Target, a bacterial DUF1508 domain-containing protein: MAKFVVKKTSTGFKFDLKAGNGETIATSEVYSTEKSCLNGVESVKVNAPIANYEDLTEEPVKPAVNPKFEMYEDKAGEFRFRLKARNGEIIATSEGYKAKASCLNGIESVRKNAPVATMESVL

Starting design, a 68-residue minibinder: EISFEEATRRFAEPFNPLSYRLVELLEKRRRGRASEGDEAEIAALNRALDRLEGDIREYVRGYARSQQ

Structure prediction before any mutation:
Amino acid sequence: MAKFVVKKTSTGFKFDLKAGNGETIATSEVYSTEKSCLNGVESVKVNAPIANYEDLTEEPVKPAVNPKFEMYEDKAGEFRFRLKARNGEIIATSEGYKAKASCLNGIESVRKNAPVATMESVL
Amino acid sequence: EISFEEATRRFAEPFNPLSYRLVELLEKRRRGRASEGDEAEIAALNRALDRLEGDIREYVRGYARSQQ
């Protein structure tokens, strides 16, 4: 069963979204308060299923409006996605994927799992 | 009785045109060319988008409950 894991860090609070197999498929930025972190979880649940998709690796890029998943290539040449809320805030990011298809699967995993994921606190 | 995927697509249908219009007006404002009418439209679009986001939130919460 997929779950959000909310944890405290040295500088604040963050969450991971874990798939049923335990794999982390998305993570948050560090929030200054627990409340803002929990609001971020809700934001991912609401935005992931309806977000548009923009592939920043295409040339020319086909722009999409927020909320959206943006796919991009990181400095190491791996593919990553980030989910942006309506206001442009990045509310979730992925690890690097070696193949674009794997990154696309990660995006779809977030869309399907976030709305129904349970909440686990390790605070 | 429509699928979760079909329902979320239907939420995006009215949302995206309003978002595109808002982006257009915000760019006009950034260039210093927004009229008072443009500012009023920006405010109205933000209110409409806030309402739609609330509707989406309620739908997603209801769907999540149905899966438990």
């Amino acid at each position: 069963m997929a779950k959000f894991v909310v944890k405290k860090t040295s500088t604040g609070f963050k969450f991971d979204l874990k798939a049923g197999n335990g794999e982390t498929i998305a993570t948050s930025e560090v929030y200054s308060t627990e409340k803002s972190c929990l609001n971020g979880v809700e934001s991912v649940k609401v935005n992931a299923p309806i977000a548009n998709y923009e592939d920043l690796t295409e040339e020319p890029v086909k722009p999409a409006v927020n909320p959206k998943f943006e796919m991009y290539e990181d400095k190491a040449g791996e593919f990553r996605f980030r989910l942006k809320a309506r206001n442009g805030e990045i509310i979730a990011t992925s690890e690097g994927y070696k193949a674009k298809a794997s990154c696309l699967n990660g995006i779809e995993s977030v869309r399907k799992n976030a709305p129904v994921a349970t909440m686990e606190s390790v605070l | 009785e429509i699928s979760f995927e079909e329902a979320t697509r239907r939420f995006a249908e009215p949302f995206n045109p309003l978002s595109y219009r808002l982006v257009e007006l915000l760019e006009k404002r950034r260039r210093g060319r927004a009229s008072e009418g443009d500012e009023a439209e920006i405010a109205a679009l933000n209110r409409a988008l806030d309402r739609l986001e609330g509707d989406i939130r309620e739908y997603v919460r209801g769907y999540a409950r149905s899966q438990q």

The binder laid two helices across a site that combined hydrophobic and charged patches. From helix 1, F4 and T8 sat against the target's P49, I50 and P115, F15 met P67 and R86, N16 hydrogen-bonded to N52, and S19 and Y20 covered V65. From helix 2, L49, D50 and E53 gathered around the target's R86, while R57 and R61 paired with its E42. The binder's I56, V60, Y63 and Q67 ran along the target's V46, I50, P115 and V116.

All structures and binding effects described here were predicted by computer, and none was measured at the bench. Each variant was made from, and compared with, the best design up to that point, the incumbent.

L49D, in helix 2, was predicted to weaken binding severely. Leucine had rested against the target's R86, whereas the aspartate variant could not be placed on the target with confidence. An acid near an arginine looks attractive, but this one removed a hydrophobic surface and put a negative charge right beside the binder's D50, either of which may have hurt.

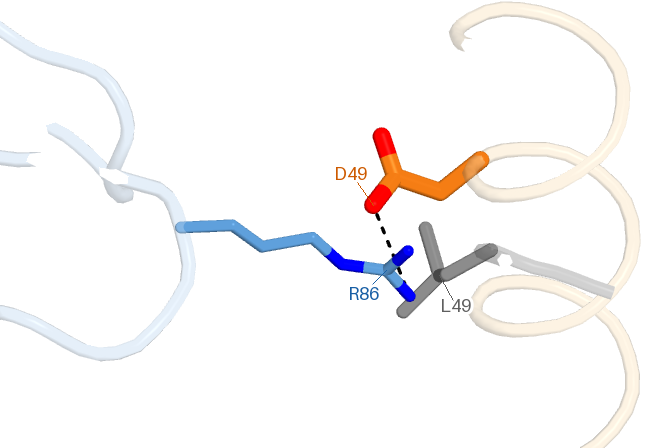
L49D beside the target's R86, with the old side chain in gray, the new one in orange and target residues in blue. Here and below, any dashes link polar atoms that lie close in one sampled model; the text counts only contacts that most of the models share.

With T8E, in helix 1, predicted affinity fell. Threonine had nestled against the target's P49 and I50, and no reliable binding arrangement emerged with glutamate. Those nonpolar neighbors offer nothing to offset a charge, so a longer, acidic side chain was probably a poor match.

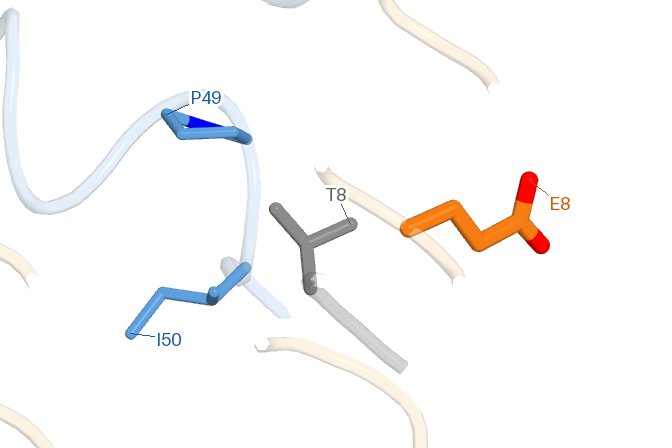
T8E with the target's P49 and I50.

The D50V variant was predicted to bind worse. The aspartate in helix 2 had formed a salt bridge with the target's R86, which valine cannot do. The variant's position on the target was uncertain, so the missing charge pair was a likely cause but could not be confirmed.

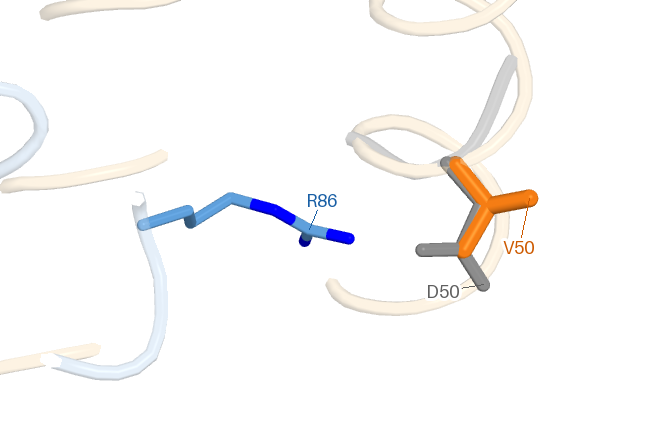
D50V and the target's R86, with the variant laid onto the earlier design's pose.

F15M was predicted to strengthen binding. The phenylalanine in helix 1 had leaned on the target's P67 and R86, yet methionine kept no consistent contact with the target, so new contacts did not explain the gain. A slimmer, more flexible side chain may have let the surrounding interface settle more comfortably. This variant became the incumbent.

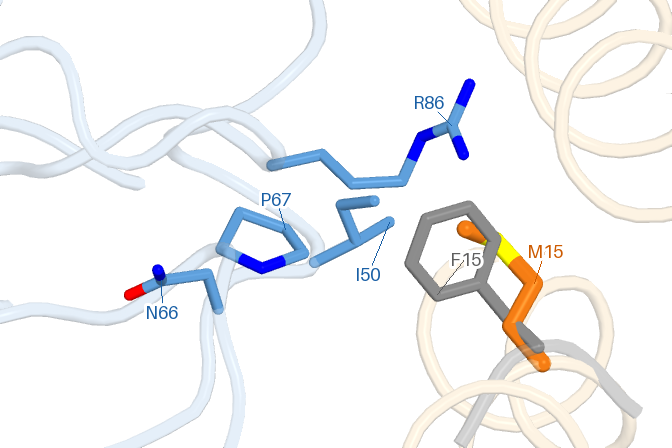
F15M among the target's I50, N66, P67 and R86.

At the same position, M15W lowered predicted affinity. Tryptophan reached the target's I50 and P67, where methionine had held nothing steadily, and the binder's V23 picked up V65. However, the binder's Y20 lost V65 and its Q67 lost V116. The large ring seemed to shift the binder at the expense of distant contacts, consistent with methionine having also outperformed phenylalanine. M15 stayed.

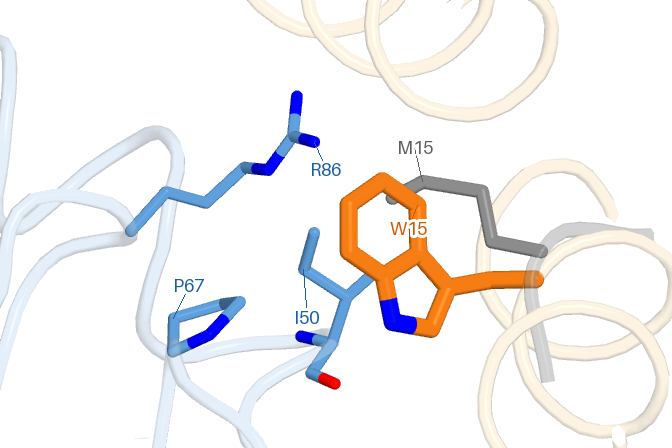
M15W with the target's I50, P67 and R86, the old binder laid onto the new pose.

P17V was predicted to boost binding greatly. Neither residue at this helix 1 position had a lasting contact with the target, but elsewhere the binder's M15 now packed against I50 and its R57 against E42. Proline lacks the backbone NH needed for a helical hydrogen bond, so replacing it may have regularized the helix next to N16 and M15. The replacement was carried forward along with F15M.

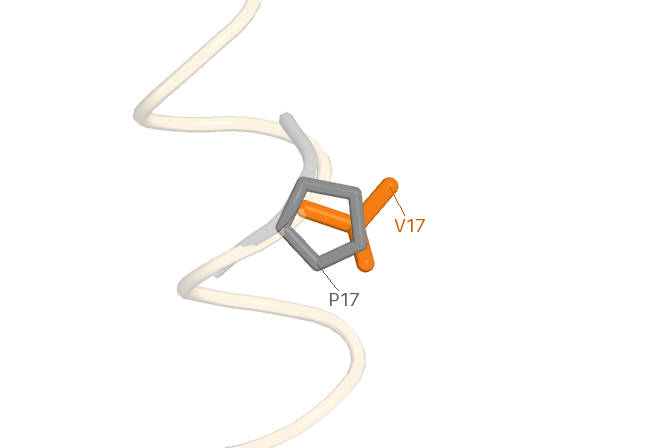
P17V, with no target residue near enough to be drawn.

Predicted affinity dropped with E53L, in helix 2. Glutamate had both lain against the target's R86 and formed a salt bridge with it, while leucine touched V46 instead. The new hydrophobic contact apparently did not repay the loss, which suggested, as D50V had, that R86 was best met by acids at these positions.

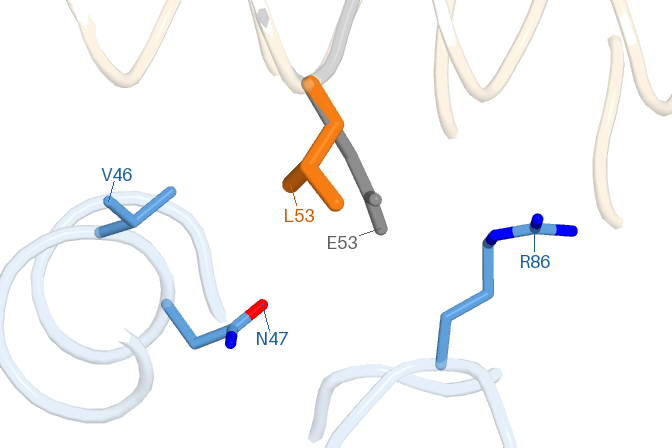
E53L with the target's V46, N47 and R86.

The P14R variant was predicted to bind better. Like the proline before it, the arginine made no persistent contact with the target. The binder's M15 moved from I50 to P67, and its R57 stopped packing against E42, changes that did not clearly account for the gain. Arginine suits a helix much better than proline does, so the benefit may again have come through the backbone of helix 1. The new incumbent carried P14R, F15M and P17V.

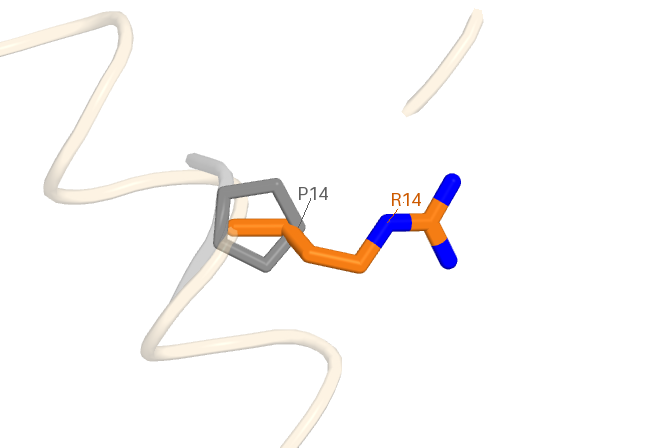
P14R, with no target residue within drawing range.

L49E left predicted affinity about where it was. Glutamate preserved leucine's packing against the target's R86 and added a salt bridge, while the binder's M15 traded P67 for R86. Being one carbon longer than aspartate, glutamate could plausibly supply some nonpolar surface and hold its charge farther out. With no net gain, the incumbent kept L49.

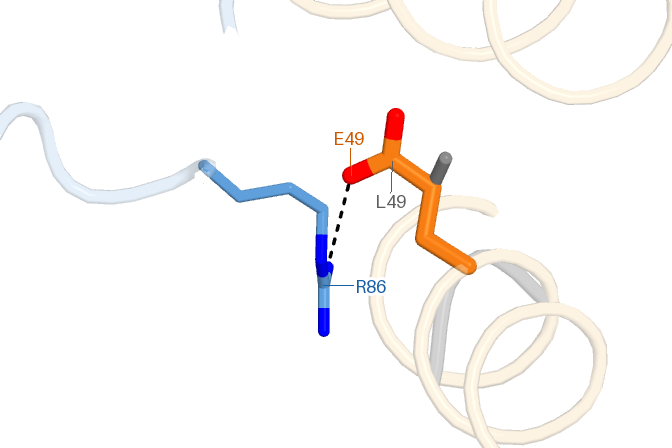
L49E next to the target's R86.

Y63H, toward the end of helix 2, made no appreciable difference to predicted binding. Tyrosine had sat against the target's V116, and the smaller histidine only grazed it. The full tyrosine contact therefore seemed to contribute little at this edge of the site, although nothing was gained by giving it up, and Y63 remained.

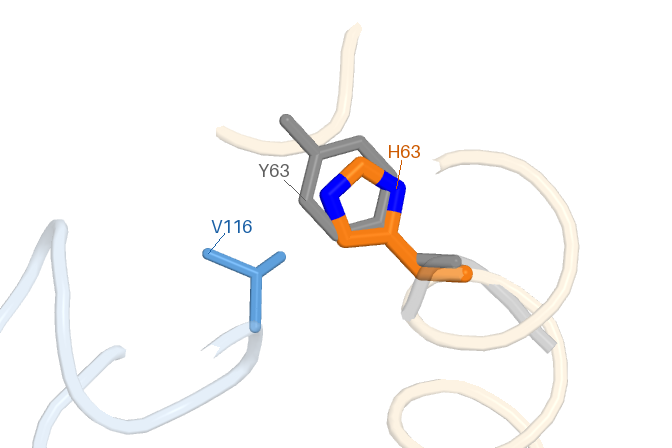
Y63H and the target's V116.

The F11Y variant was predicted to bind about as well as the incumbent. Both rings, projecting from helix 1, only brushed the target's I50. The added hydroxyl found no partner on the target and presumably had room to sit harmlessly, so the replacement was not adopted.

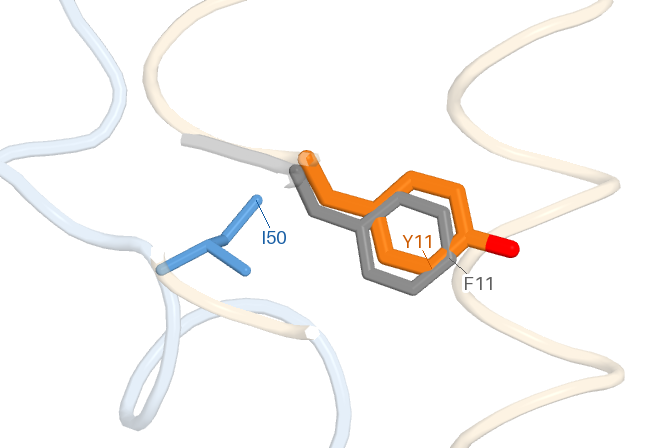
F11Y near the target's I50.

One residue along, A12F was predicted to diminish binding sharply. Alanine had fitted against the target's I50, and phenylalanine spread over I50, A51 and N52, while the binder's R57 regained packing and a salt bridge with E42. The extra contacts would have suggested the opposite result. Most likely the helix lay too close to the target here to take a ring without strain, especially beside N52, the hydrogen-bond partner of the binder's N16.

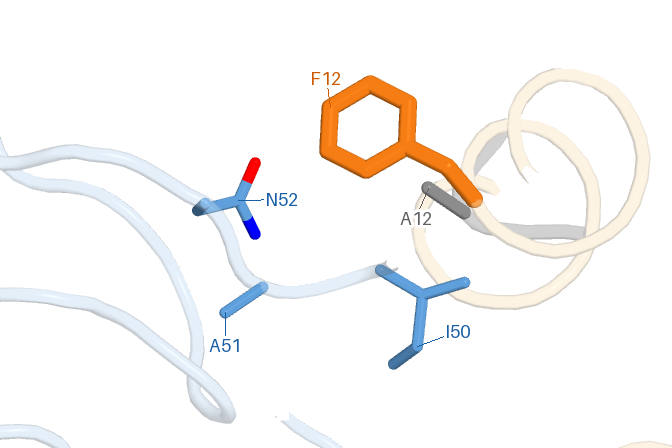
A12F against the target's I50, A51 and N52.

L49F was predicted to weaken binding. Phenylalanine still lay against the target's R86, and the binder's R57 gained packing with E42, but its D50 lost the salt bridge to R86 and its M15 left P67. Aromatic rings often stack well on arginine. Here the rigid ring may have disturbed the neighboring charge pair, which leucine and glutamate had both left intact.

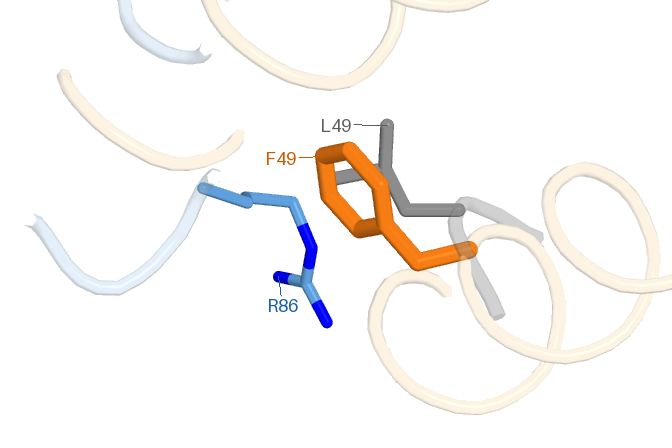
L49F alongside the target's R86.

Predicted affinity held roughly steady with A64Y. Alanine, late in helix 2, had only skimmed the target's P115 and V116, whereas tyrosine made a fuller contact with V116. There was evidently room for a ring, but covering more of this peripheral patch seemed to be worth little, and the incumbent retained A64.

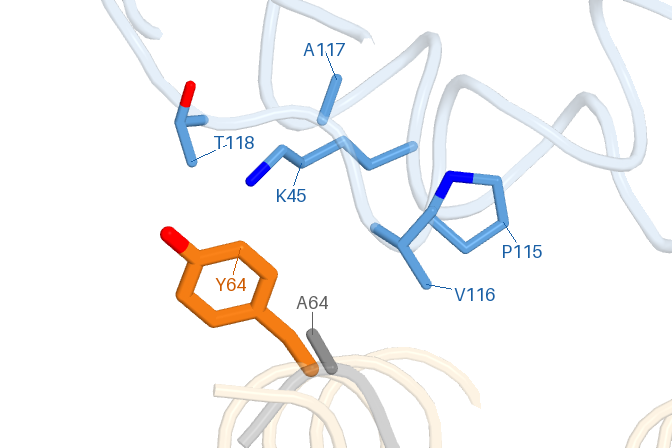
A64Y with the target's K45, P115, V116, A117 and T118.

R57K, in helix 2, neither strengthened nor weakened predicted binding to any real extent. Arginine had rested on the target's V46, and lysine touched both V46 and E42. Each offers a long aliphatic stem for the valine and a positive tip near the glutamate, which probably made them interchangeable. R57 was kept.

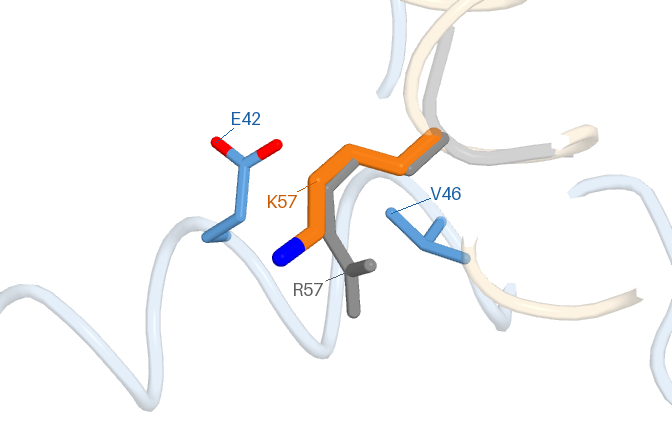
R57K with the target's E42 and V46.

With L52V, predicted binding was essentially unchanged. Neither side chain at this helix 2 position engaged the target consistently. Elsewhere, the backbone of the binder's L49 gained a hydrogen bond to R86 and its M15 lost touch with P67. These shifts may have offset one another or simply mattered little, and the incumbent stood.

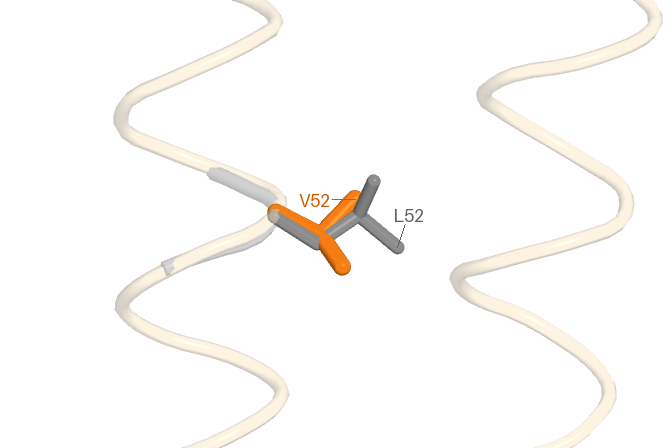
L52V, with no target residue close enough to show.

L49D, now made in the incumbent with its altered helix 1, again caused a steep fall in predicted affinity. This time a binding arrangement could be examined. Aspartate replaced leucine's packing on the target's R86 with a salt bridge, but the binder's D50 lost its own bridge to R86 and its I56 came away from V46. The short acid appeared to compete with its neighbor for the arginine. Like phenylalanine, and unlike glutamate, it broke the D50 pairing.

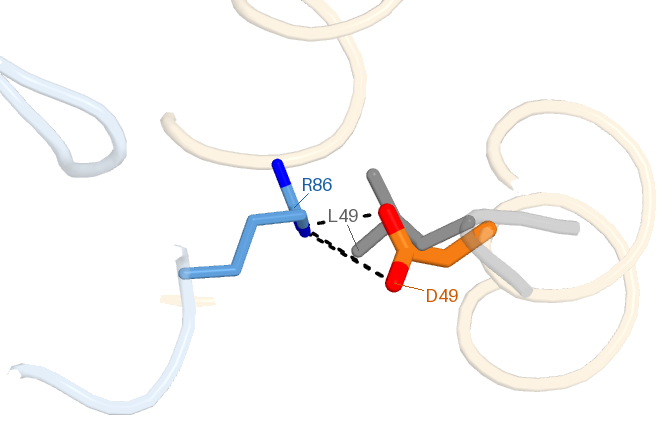
L49D and the target's R86.

The A64V variant was predicted to bind worse. Valine, like alanine, made only glancing contact with the target's P115 and V116, and the binder's Q67 lost its hold on V116. Since the much larger tyrosine had been tolerated, size alone was an unlikely cause. Valine branches right next to the backbone and is less favorable in a helix, so it may have loosened the end of helix 2.

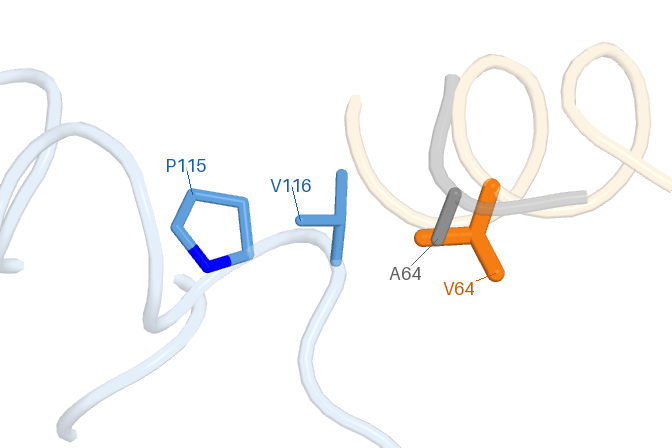
A64V with the target's P115 and V116.

The best design overall carried P14R, F15M and P17V, and it was predicted to bind far better than the starting design, with a confidently modelled interface.

Final design: EISFEEATRRFAERMNVLSYRLVELLEKRRRGRASEGDEAEIAALNRALDRLEGDIREYVRGYARSQQ

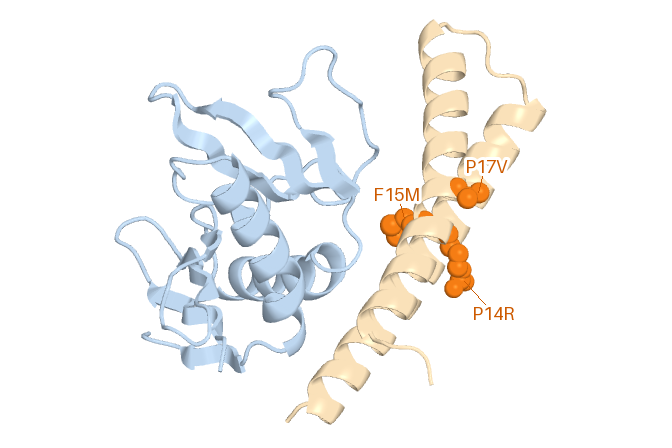
The whole final complex, with the target in pale blue, the binder in pale orange and the side chains that differ from the start as orange spheres.

Taken together, the predictions favored a binder that met the target's R86 with acids at positions 50 and 53 and with leucine, or equally glutamate, at 49. Aspartate or phenylalanine at 49 and hydrophobic replacements of the two acids were disfavored. Against the target's P49 and I50, they favored compact, uncharged side chains, with threonine over glutamate at 8 and alanine well ahead of phenylalanine at 12. At 15, near the target's P67, flexible methionine did better than either aromatic tried. Removing the prolines at 14 and 17 also helped, although neither position gripped the target.

The rest of the modelled interface rested on hydrophobic packing by the binder's F4, I56 and V60, the hydrogen bond from N16 to the target's N52, S19 and Y20 over V65, and the salt bridge from R61 to E42, none of which was tested by replacement. Position 57 accepted either arginine or lysine over the target's V46. The edge near V116 tolerated histidine at 63 and tyrosine at 64, though valine at 64 was one to avoid. Overall, the predictions favored a proline-free helix 1 and intact charge pairs at R86 over bulkier side chains that merely touched more of the target.